# Mutations in a minibinder for 21485_t:CDS:1

The target is 21485_t:CDS:1 from Dentiscutata erythropus.

Target sequence: MSNKIFDNYFKNLDKILSINGEITNLQAKLINEFDKLKDLDSTSPEYEELCLNIETNNIILVNLLEEYTDFININTIEGDKYIEEKFNLTNNITKYLLEIKKR

Starting binder sequence: MAENLRRLLARIAKRGGPEVRAIIERVLGSTDPEEWPEERYVVALRRLLEHLENTPSEHMSDIVREYYITQIELLLVAAQ

Predicted complex (target, then binder):
Amino acid sequence: MSNKIFDNYFKNLDKILSINGEITNLQAKLINEFDKLKDLDSTSPEYEELCLNIETNNIILVNLLEEYTDFININTIEGDKYIEEKFNLTNNITKYLLEIKKR
Amino acid sequence: MAENLRRLLARIAKRGGPEVRAIIERVLGSTDPEEWPEERYVVALRRLLEHLENTPSEHMSDIVREYYITQIELLLVAAQ
């Protein structure tokens, strides 16, 4: 039960679960940040500071998502169906950021 | 900023398949990100954007392709 092959399996599983949790938490954080943005005056310093946080968190999210897909080795069109929800949610978040940046 | 553009280019090169890598090699001169000239990152991303918008991929689902389209658009706006 504790041979090297079995230990490597559990280590990889822990890594997968950890990255997946970080992605989910950051997606939720970004959604909440956008909701808070709706309540702020777009000319206020609070609005600007929150926008910078959103930009930073979006970059972190994108890097995590790409690291996740590399780690689980599903970088194929067939494999995409297993990560479709993560990509779609991240894309919606990024589209909101894009709208803000185009102003 | 240049590092973010290079990372996105490298990512698209990995996911996009032979046609995408051919575009990258044509515009950037190499498939090795360490050799890519920074002054051509924006041009390369614009060419990839046009390709992705007009060409369904055998290597990416429509959702993943749309994801990369949006990522390029965001970085091109930021690079202005």

Every structure and effect on binding described here is computed by prediction, not measured.

Trial 1. Binder K14, in helix 1, forms a salt bridge with target D70. What does K14→M do? Result: A large drop in affinity is expected, and the binder can no longer be placed reliably. Methionine offers similar length without the charge, which suggests that the pairing with D70 matters. The starting sequence remains the working design.

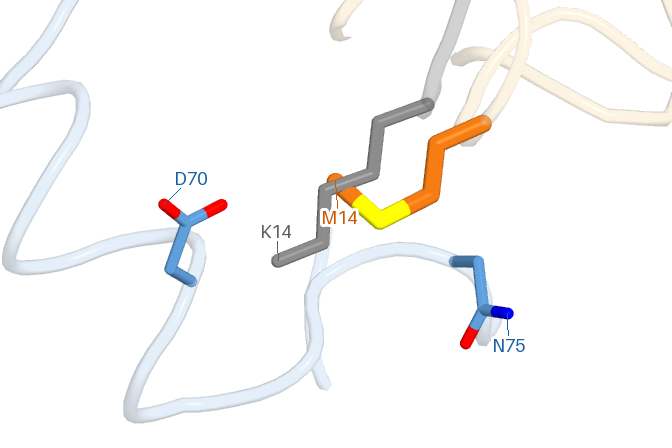
Binder K14→M near target D70 and N75, with the old side chain gray, the new one orange and target residues blue. The close-ups each come from a single predicted structure, whose polar contacts are dashed; some don't hold up in repeat predictions, and the text doesn't count them.

Trial 2. Binder T70, in helix 4, hydrogen-bonds to target N91 and rests against N91, T94 and K95. How does T70→I fare? Result: It is expected to enhance affinity and joins the working design. Isoleucine gives up the hydrogen bond but touches the same three residues, probably covering their carbon-rich parts better. The backbone of binder I63 gains a hydrogen bond to target N91, while binder Q71 loses one to target T94.

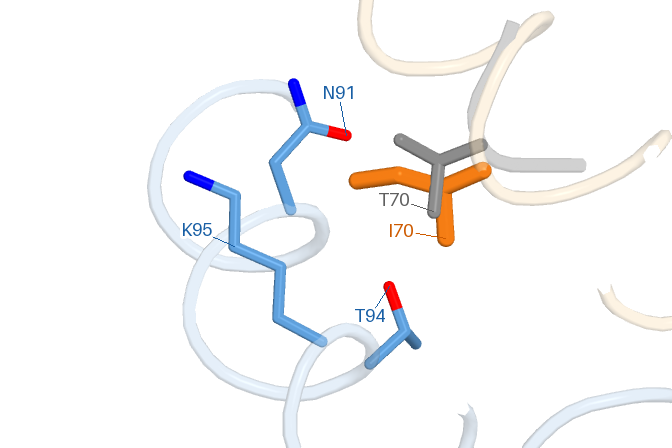
Binder T70→I beside target N91, T94 and K95.

Trial 3. Binder R7 hydrogen-bonds to target N63. Binder R11 contacts target E66, hydrogen-bonds to T69 and N75, and pairs with D70, while binder I70 lies against target N91, T94 and K95. What follows from R7→H, R11→T and I70→N together? Result: Affinity is expected to fall sharply, so the set is dropped. No dependable binding arrangement emerges. Losing two long cations and a nonpolar contact could all contribute, but their shares cannot be separated.

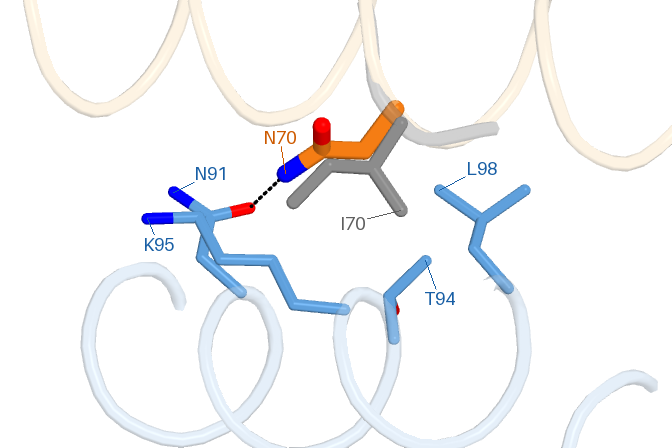
Binder I70→N with target N91, T94, K95 and L98.

Trial 4. Binder R15, in helix 1, leans on target N75 and forms a salt bridge with D80. What is the effect of R15→M? Result: The mutation is expected to reduce affinity greatly and is not kept. Methionine touches target T69 instead, and binder S61 trades its contacts with target D80 for a hydrogen bond to E84. The arginine's charge may help hold this whole region against D80.

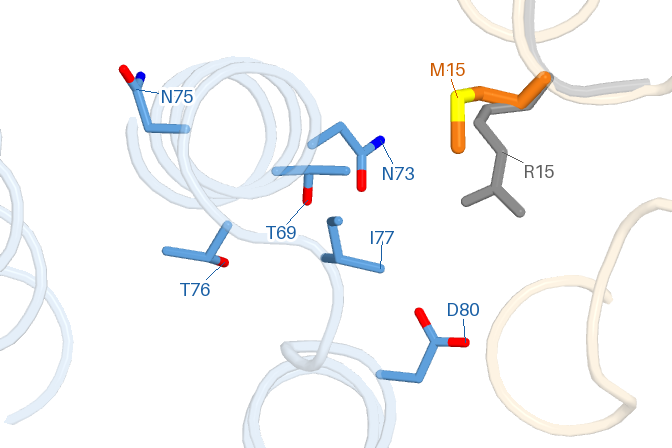
Binder R15→M near target T69, N75 and D80.

Trial 5. Binder R7 hydrogen-bonds to target N63, binder K14 pairs with target D70, and the binder's loop residue E58 grazes target I77. How do R7→M, K14→H and E58→I fare together? Result: Much lower affinity is expected, and none is retained. Binder M7 and H14 only brush their former partners, I58 makes no lasting contact, and R15 loses its bridge to target D80. Weaker charge pairing is a plausible cause, though no one mutation can be blamed.

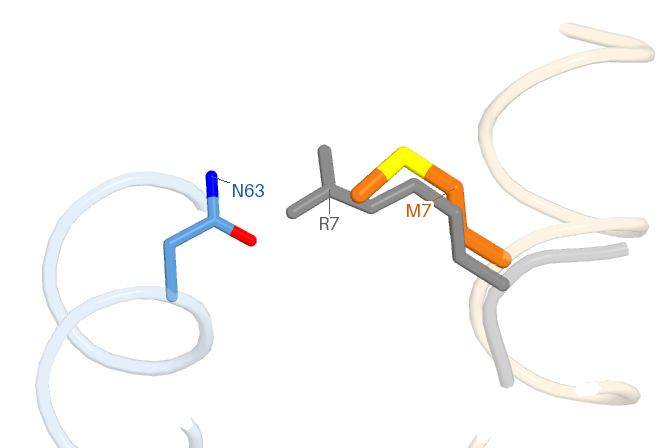
Binder R7→M beside target N63.

Trial 6. Binder Y67, in helix 4, lies against target V62, L65, F87 and T90. What happens with Y67→L? Result: This is expected to reduce affinity severely, so tyrosine stays. The binder's placement becomes uncertain. Leucine suits nonpolar surroundings, but it probably cannot span this broad patch as an aromatic ring does.

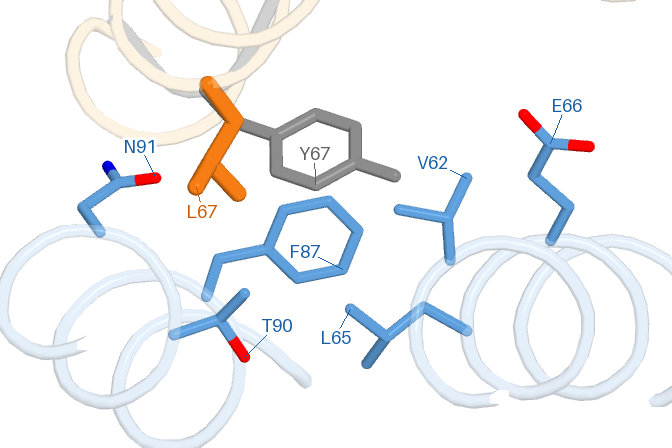
Binder Y67→L, laid onto the earlier design's pose, with target V62, L65, F87 and T90.

Trial 7. Binder R15 contacts target N75 and pairs with D80. What does R15→I do? Result: A steep loss of affinity is expected, and arginine stays. Isoleucine finds no consistent partner, binder S61 loses its hydrogen bonds to target D80, and binder R7 loses its bond to target N63. Together with the methionine variant, this suggests that nonpolar bulk cannot replace a positive charge here.

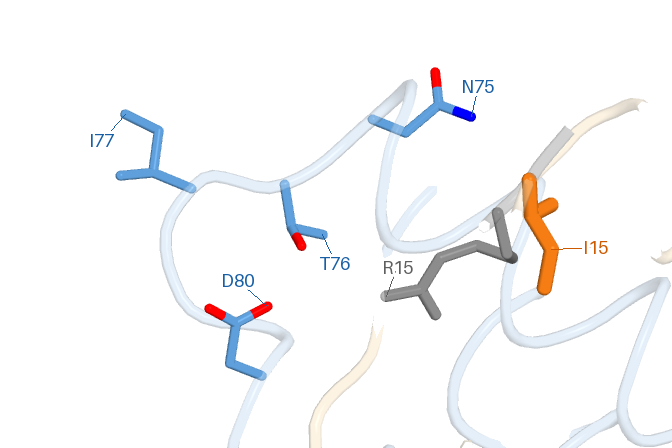
Binder R15→I near target N75, T76, I77 and D80.

Trial 8. Binder E66, in helix 4, rests on target N91 and forms a salt bridge with K95. What is the effect of E66→K? Result: It is expected to reduce affinity and is set aside. The new lysine sits close to target K95, so repulsion probably replaces attraction. Farther away, binder R15 loses its contacts with target N75 and D80.

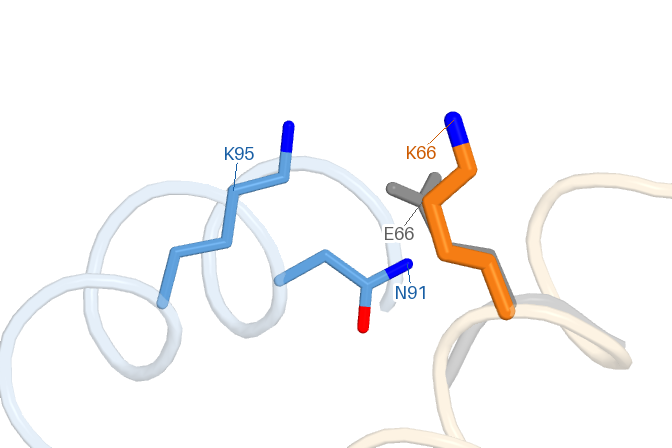
Binder E66→K beside target N91 and K95.

Trial 9. Binder E66 contacts target N91 and pairs with K95, binder Y68 has no regular partner, and binder I70 meets target N91, T94 and K95. What comes of E66→Q, Y68→H and I70→L? Result: The combination is expected to enhance affinity, and all three enter the working design. Binder L70 keeps the same neighbors, Q66 only skims target N91 and K95, and H68 remains unengaged. Target E66 gains a salt bridge from binder R11 and a hydrogen bond from binder Y67, while binder L74 regains contact with target T94. These gains may outweigh the loss of the K95 bridge and of the binder's R7 and E73 links to target N63 and K102, respectively. No single mutation can be credited.

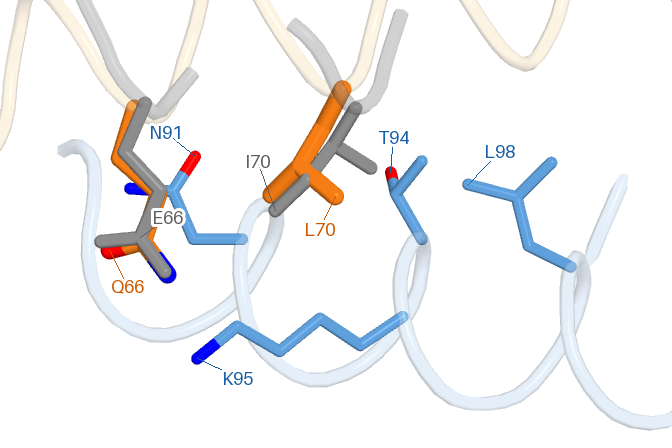
Binder I70→L and E66→Q with target N91, T94, K95 and L98.

Trial 10. Binder R11 pairs with target E66 and D70, binder K14 also pairs with D70, and binder Q71 touches target V62. How do R11→D, K14→H and Q71→Y fare? Result: Affinity is expected to be far lower, and the set is discarded. The binder adopts a different pose, with D11 and H14 disengaged and Y71 resting on target Y9 and hydrogen-bonding to its backbone. Removing two cations and adding an acid probably disfavors the original acidic site, although the tyrosine may also contribute.

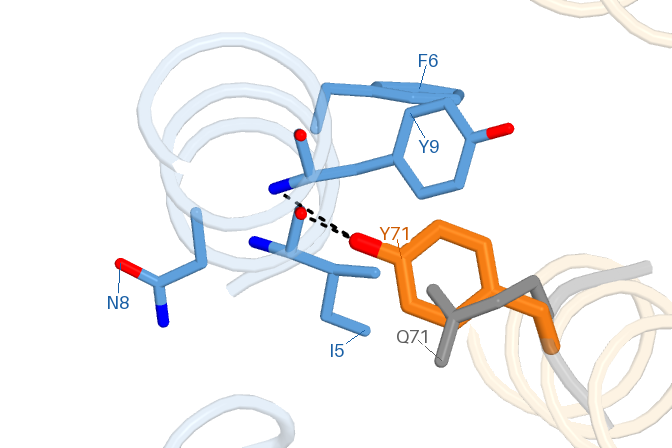
Binder Q71→Y, with the old binder laid onto the new pose, near target I5, F6, N8 and Y9.

Trial 11. In binder helix 4, V64 touches target D80, Q66 grazes target N91 and K95, and L74 sits against target T94, L98 and K101. What follows from V64→L, Q66→K and L74→I? Result: Together they are expected to reduce affinity greatly and are left out. Binder L64 meets target F87 instead, K66 just reaches target N91, and I74 adds target L97 to its neighbors. Binder R15 loses contact with target N75. The contacts do not clearly explain the drop, though lysine at 66 was also unfavorable alone.

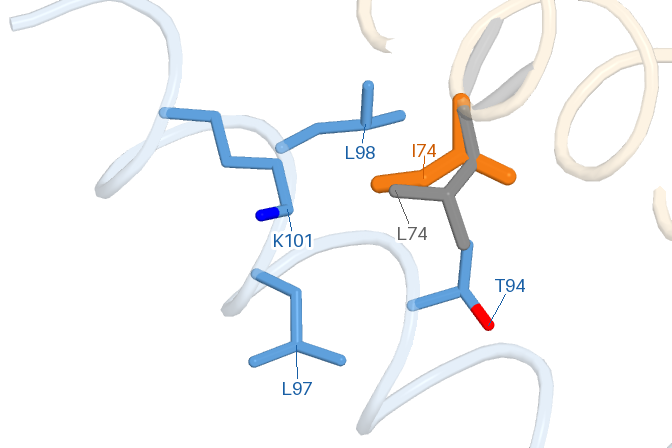
Binder L74→I among target T94, L97, L98 and K101.

Trial 12. Binder L74 lies against target T94, L98 and K101. What does L74→T do? Result: A large reduction in affinity is expected, so leucine remains. Threonine makes only faint contact with target T94 and L98, and binder V77 loses touch with target K101. The smaller, more polar side chain probably leaves this surface poorly covered.

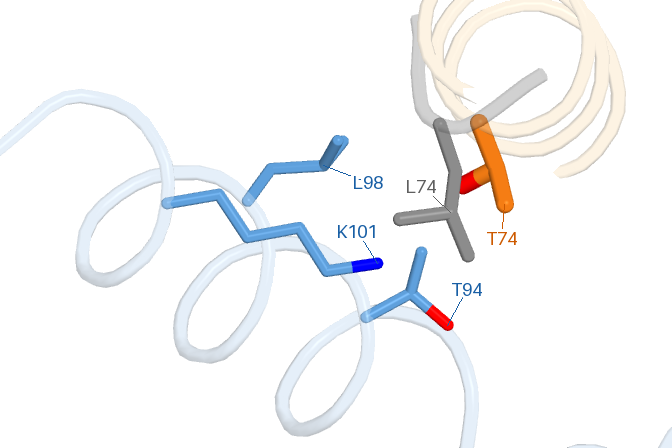
Binder L74→T with target T94, L98 and K101.

Trial 13. Binder Q66 makes light contact with target N91 and K95. What happens with Q66→L? Result: Affinity is expected to drop steeply, and the mutation is not adopted. The complex has no reliable predicted arrangement. Leucine may be a poor match for these polar side chains, but glutamine's slight contacts do not explain so large an effect.

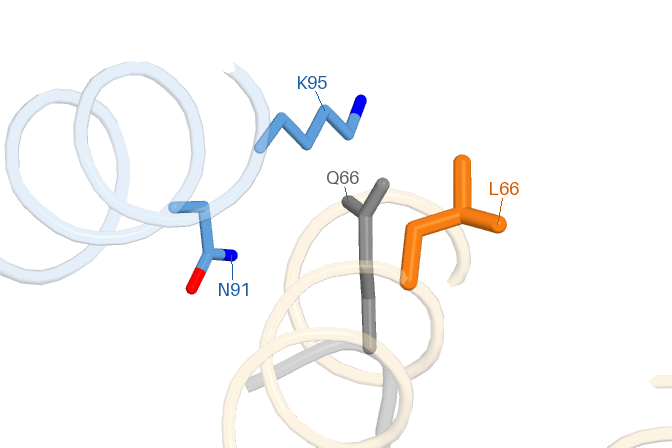
Binder Q66→L, laid onto the earlier design's pose, beside target N91 and K95.

Trial 14. With binder Q66 at the edge of target N91 and K95, how does Q66→H fare? Result: It is expected to reduce affinity sharply, so glutamine is kept. Again the binder cannot be positioned with confidence. Polarity alone seems insufficient. The position may prefer the flexible shape shared by glutamate and glutamine, without lysine's positive charge.

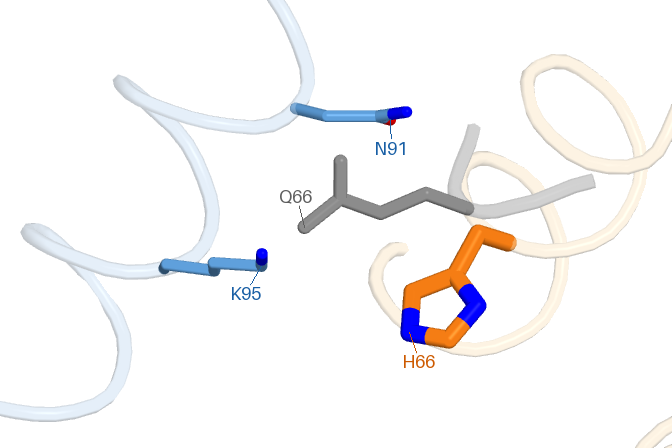
Binder Q66→H beside target N91 and K95.

Trial 15. Binder I63, in helix 4, rests on target E84 and hydrogen-bonds through its backbone to target N91. What is the effect of I63→N? Result: Much weaker affinity is expected, and isoleucine stays. Asparagine keeps both contacts and adds hydrogen bonds to target N88 and the backbone of E84. Those bonds may not repay the cost of stripping water from an amide and losing nonpolar surface.

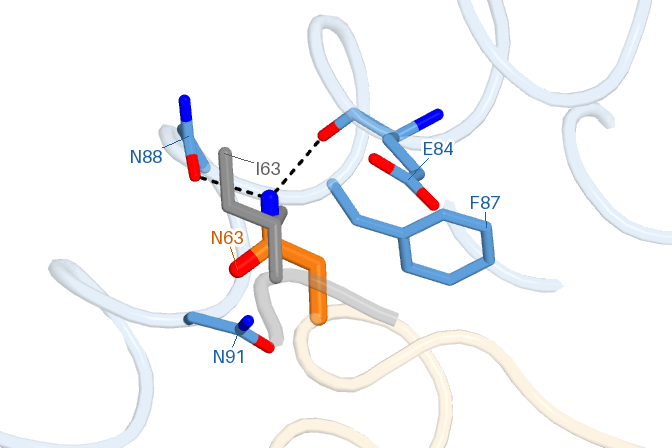
Binder I63→N with target E84, F87, N88 and N91.

Trial 16. The binder's loop residue M60 brushes target I77 and D80. Binder Y67 covers target V62, F87 and T90 and hydrogen-bonds to E66, while binder E73 touches target L98. What comes of M60→A, Y67→S and E73→Q? Result: The set is expected to reduce affinity greatly and is dropped. The pose shifts, with binder A60 meeting target I74 and D80, S67 retaining only target F87, and Q73 still on target L98. Binder R15 switches from target D80 to D70, which binder R11 releases. Loss of the aromatic ring is a likely contributor, given Y67→L, but is not isolated here.

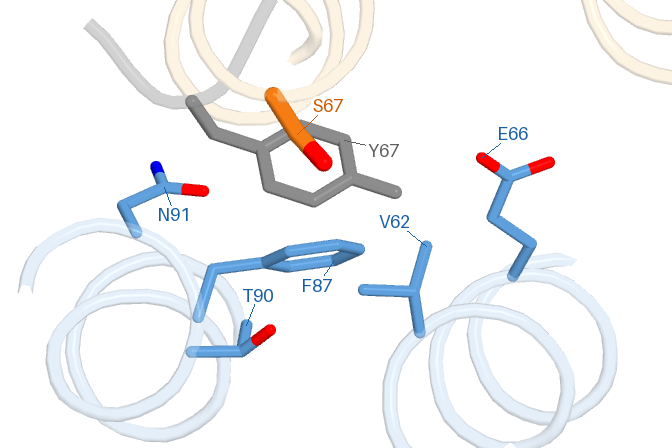
Binder Y67→S with target V62, E66, F87, T90 and N91.

Trial 17. Binder L70 sits against target N91, T94 and K95. What does L70→T do? Result: A large loss of affinity is expected, so leucine is retained. The binding geometry becomes uncertain. As with T70→I, the comparison suggests that a larger nonpolar side chain serves better here than a small hydroxyl-bearing one.

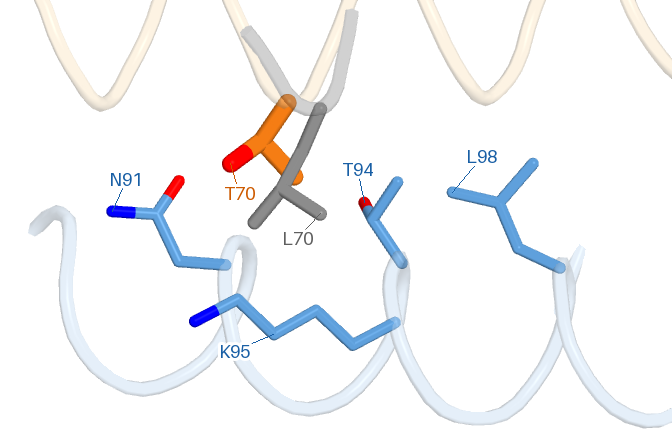
Binder L70→T with target N91, T94, K95 and L98.

The best design overall comes from trial 9 and differs from the start by E66→Q, Y68→H and T70→L. Its interface is predicted with confidence, and its affinity is expected to be much greater than the starting binder's.

Final binder sequence: MAENLRRLLARIAKRGGPEVRAIIERVLGSTDPEEWPEERYVVALRRLLEHLENTPSEHMSDIVRQYHILQIELLLVAAQ

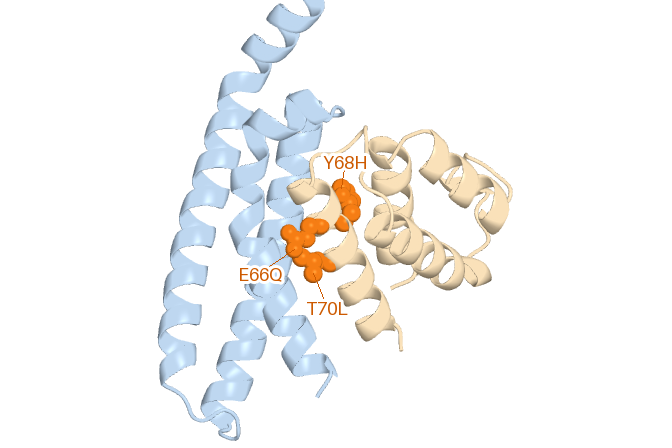
The whole final complex, with the target pale blue, the binder pale orange and side chains that differ from the start as orange spheres.

The predictions favor long, positively charged side chains on binder helix 1, facing the target's acidic residues. Binder K14 pairs with target D70 and binder R15 with target D80. Binder R11 bridges target E66 and D70, although it was never mutated alone. In the binder's loop, H59 and S61 add backbone hydrogen bonds to target I77 and D80, respectively.

On binder helix 4, the predictions favor substantial nonpolar side chains: I63 against target E84, aromatic Y67 across target V62, F87 and T90, leucine or isoleucine at 70 against target N91, T94 and K95, and L74 against target T94, L98 and K101. Glutamate or glutamine suits binder position 66, whereas lysine, leucine and histidine do not. The predictions disfavor removing the charges at binder 14 and 15, replacing the ring at 67, or putting small polar residues at 63, 70 or 74, even where they offer extra hydrogen bonds.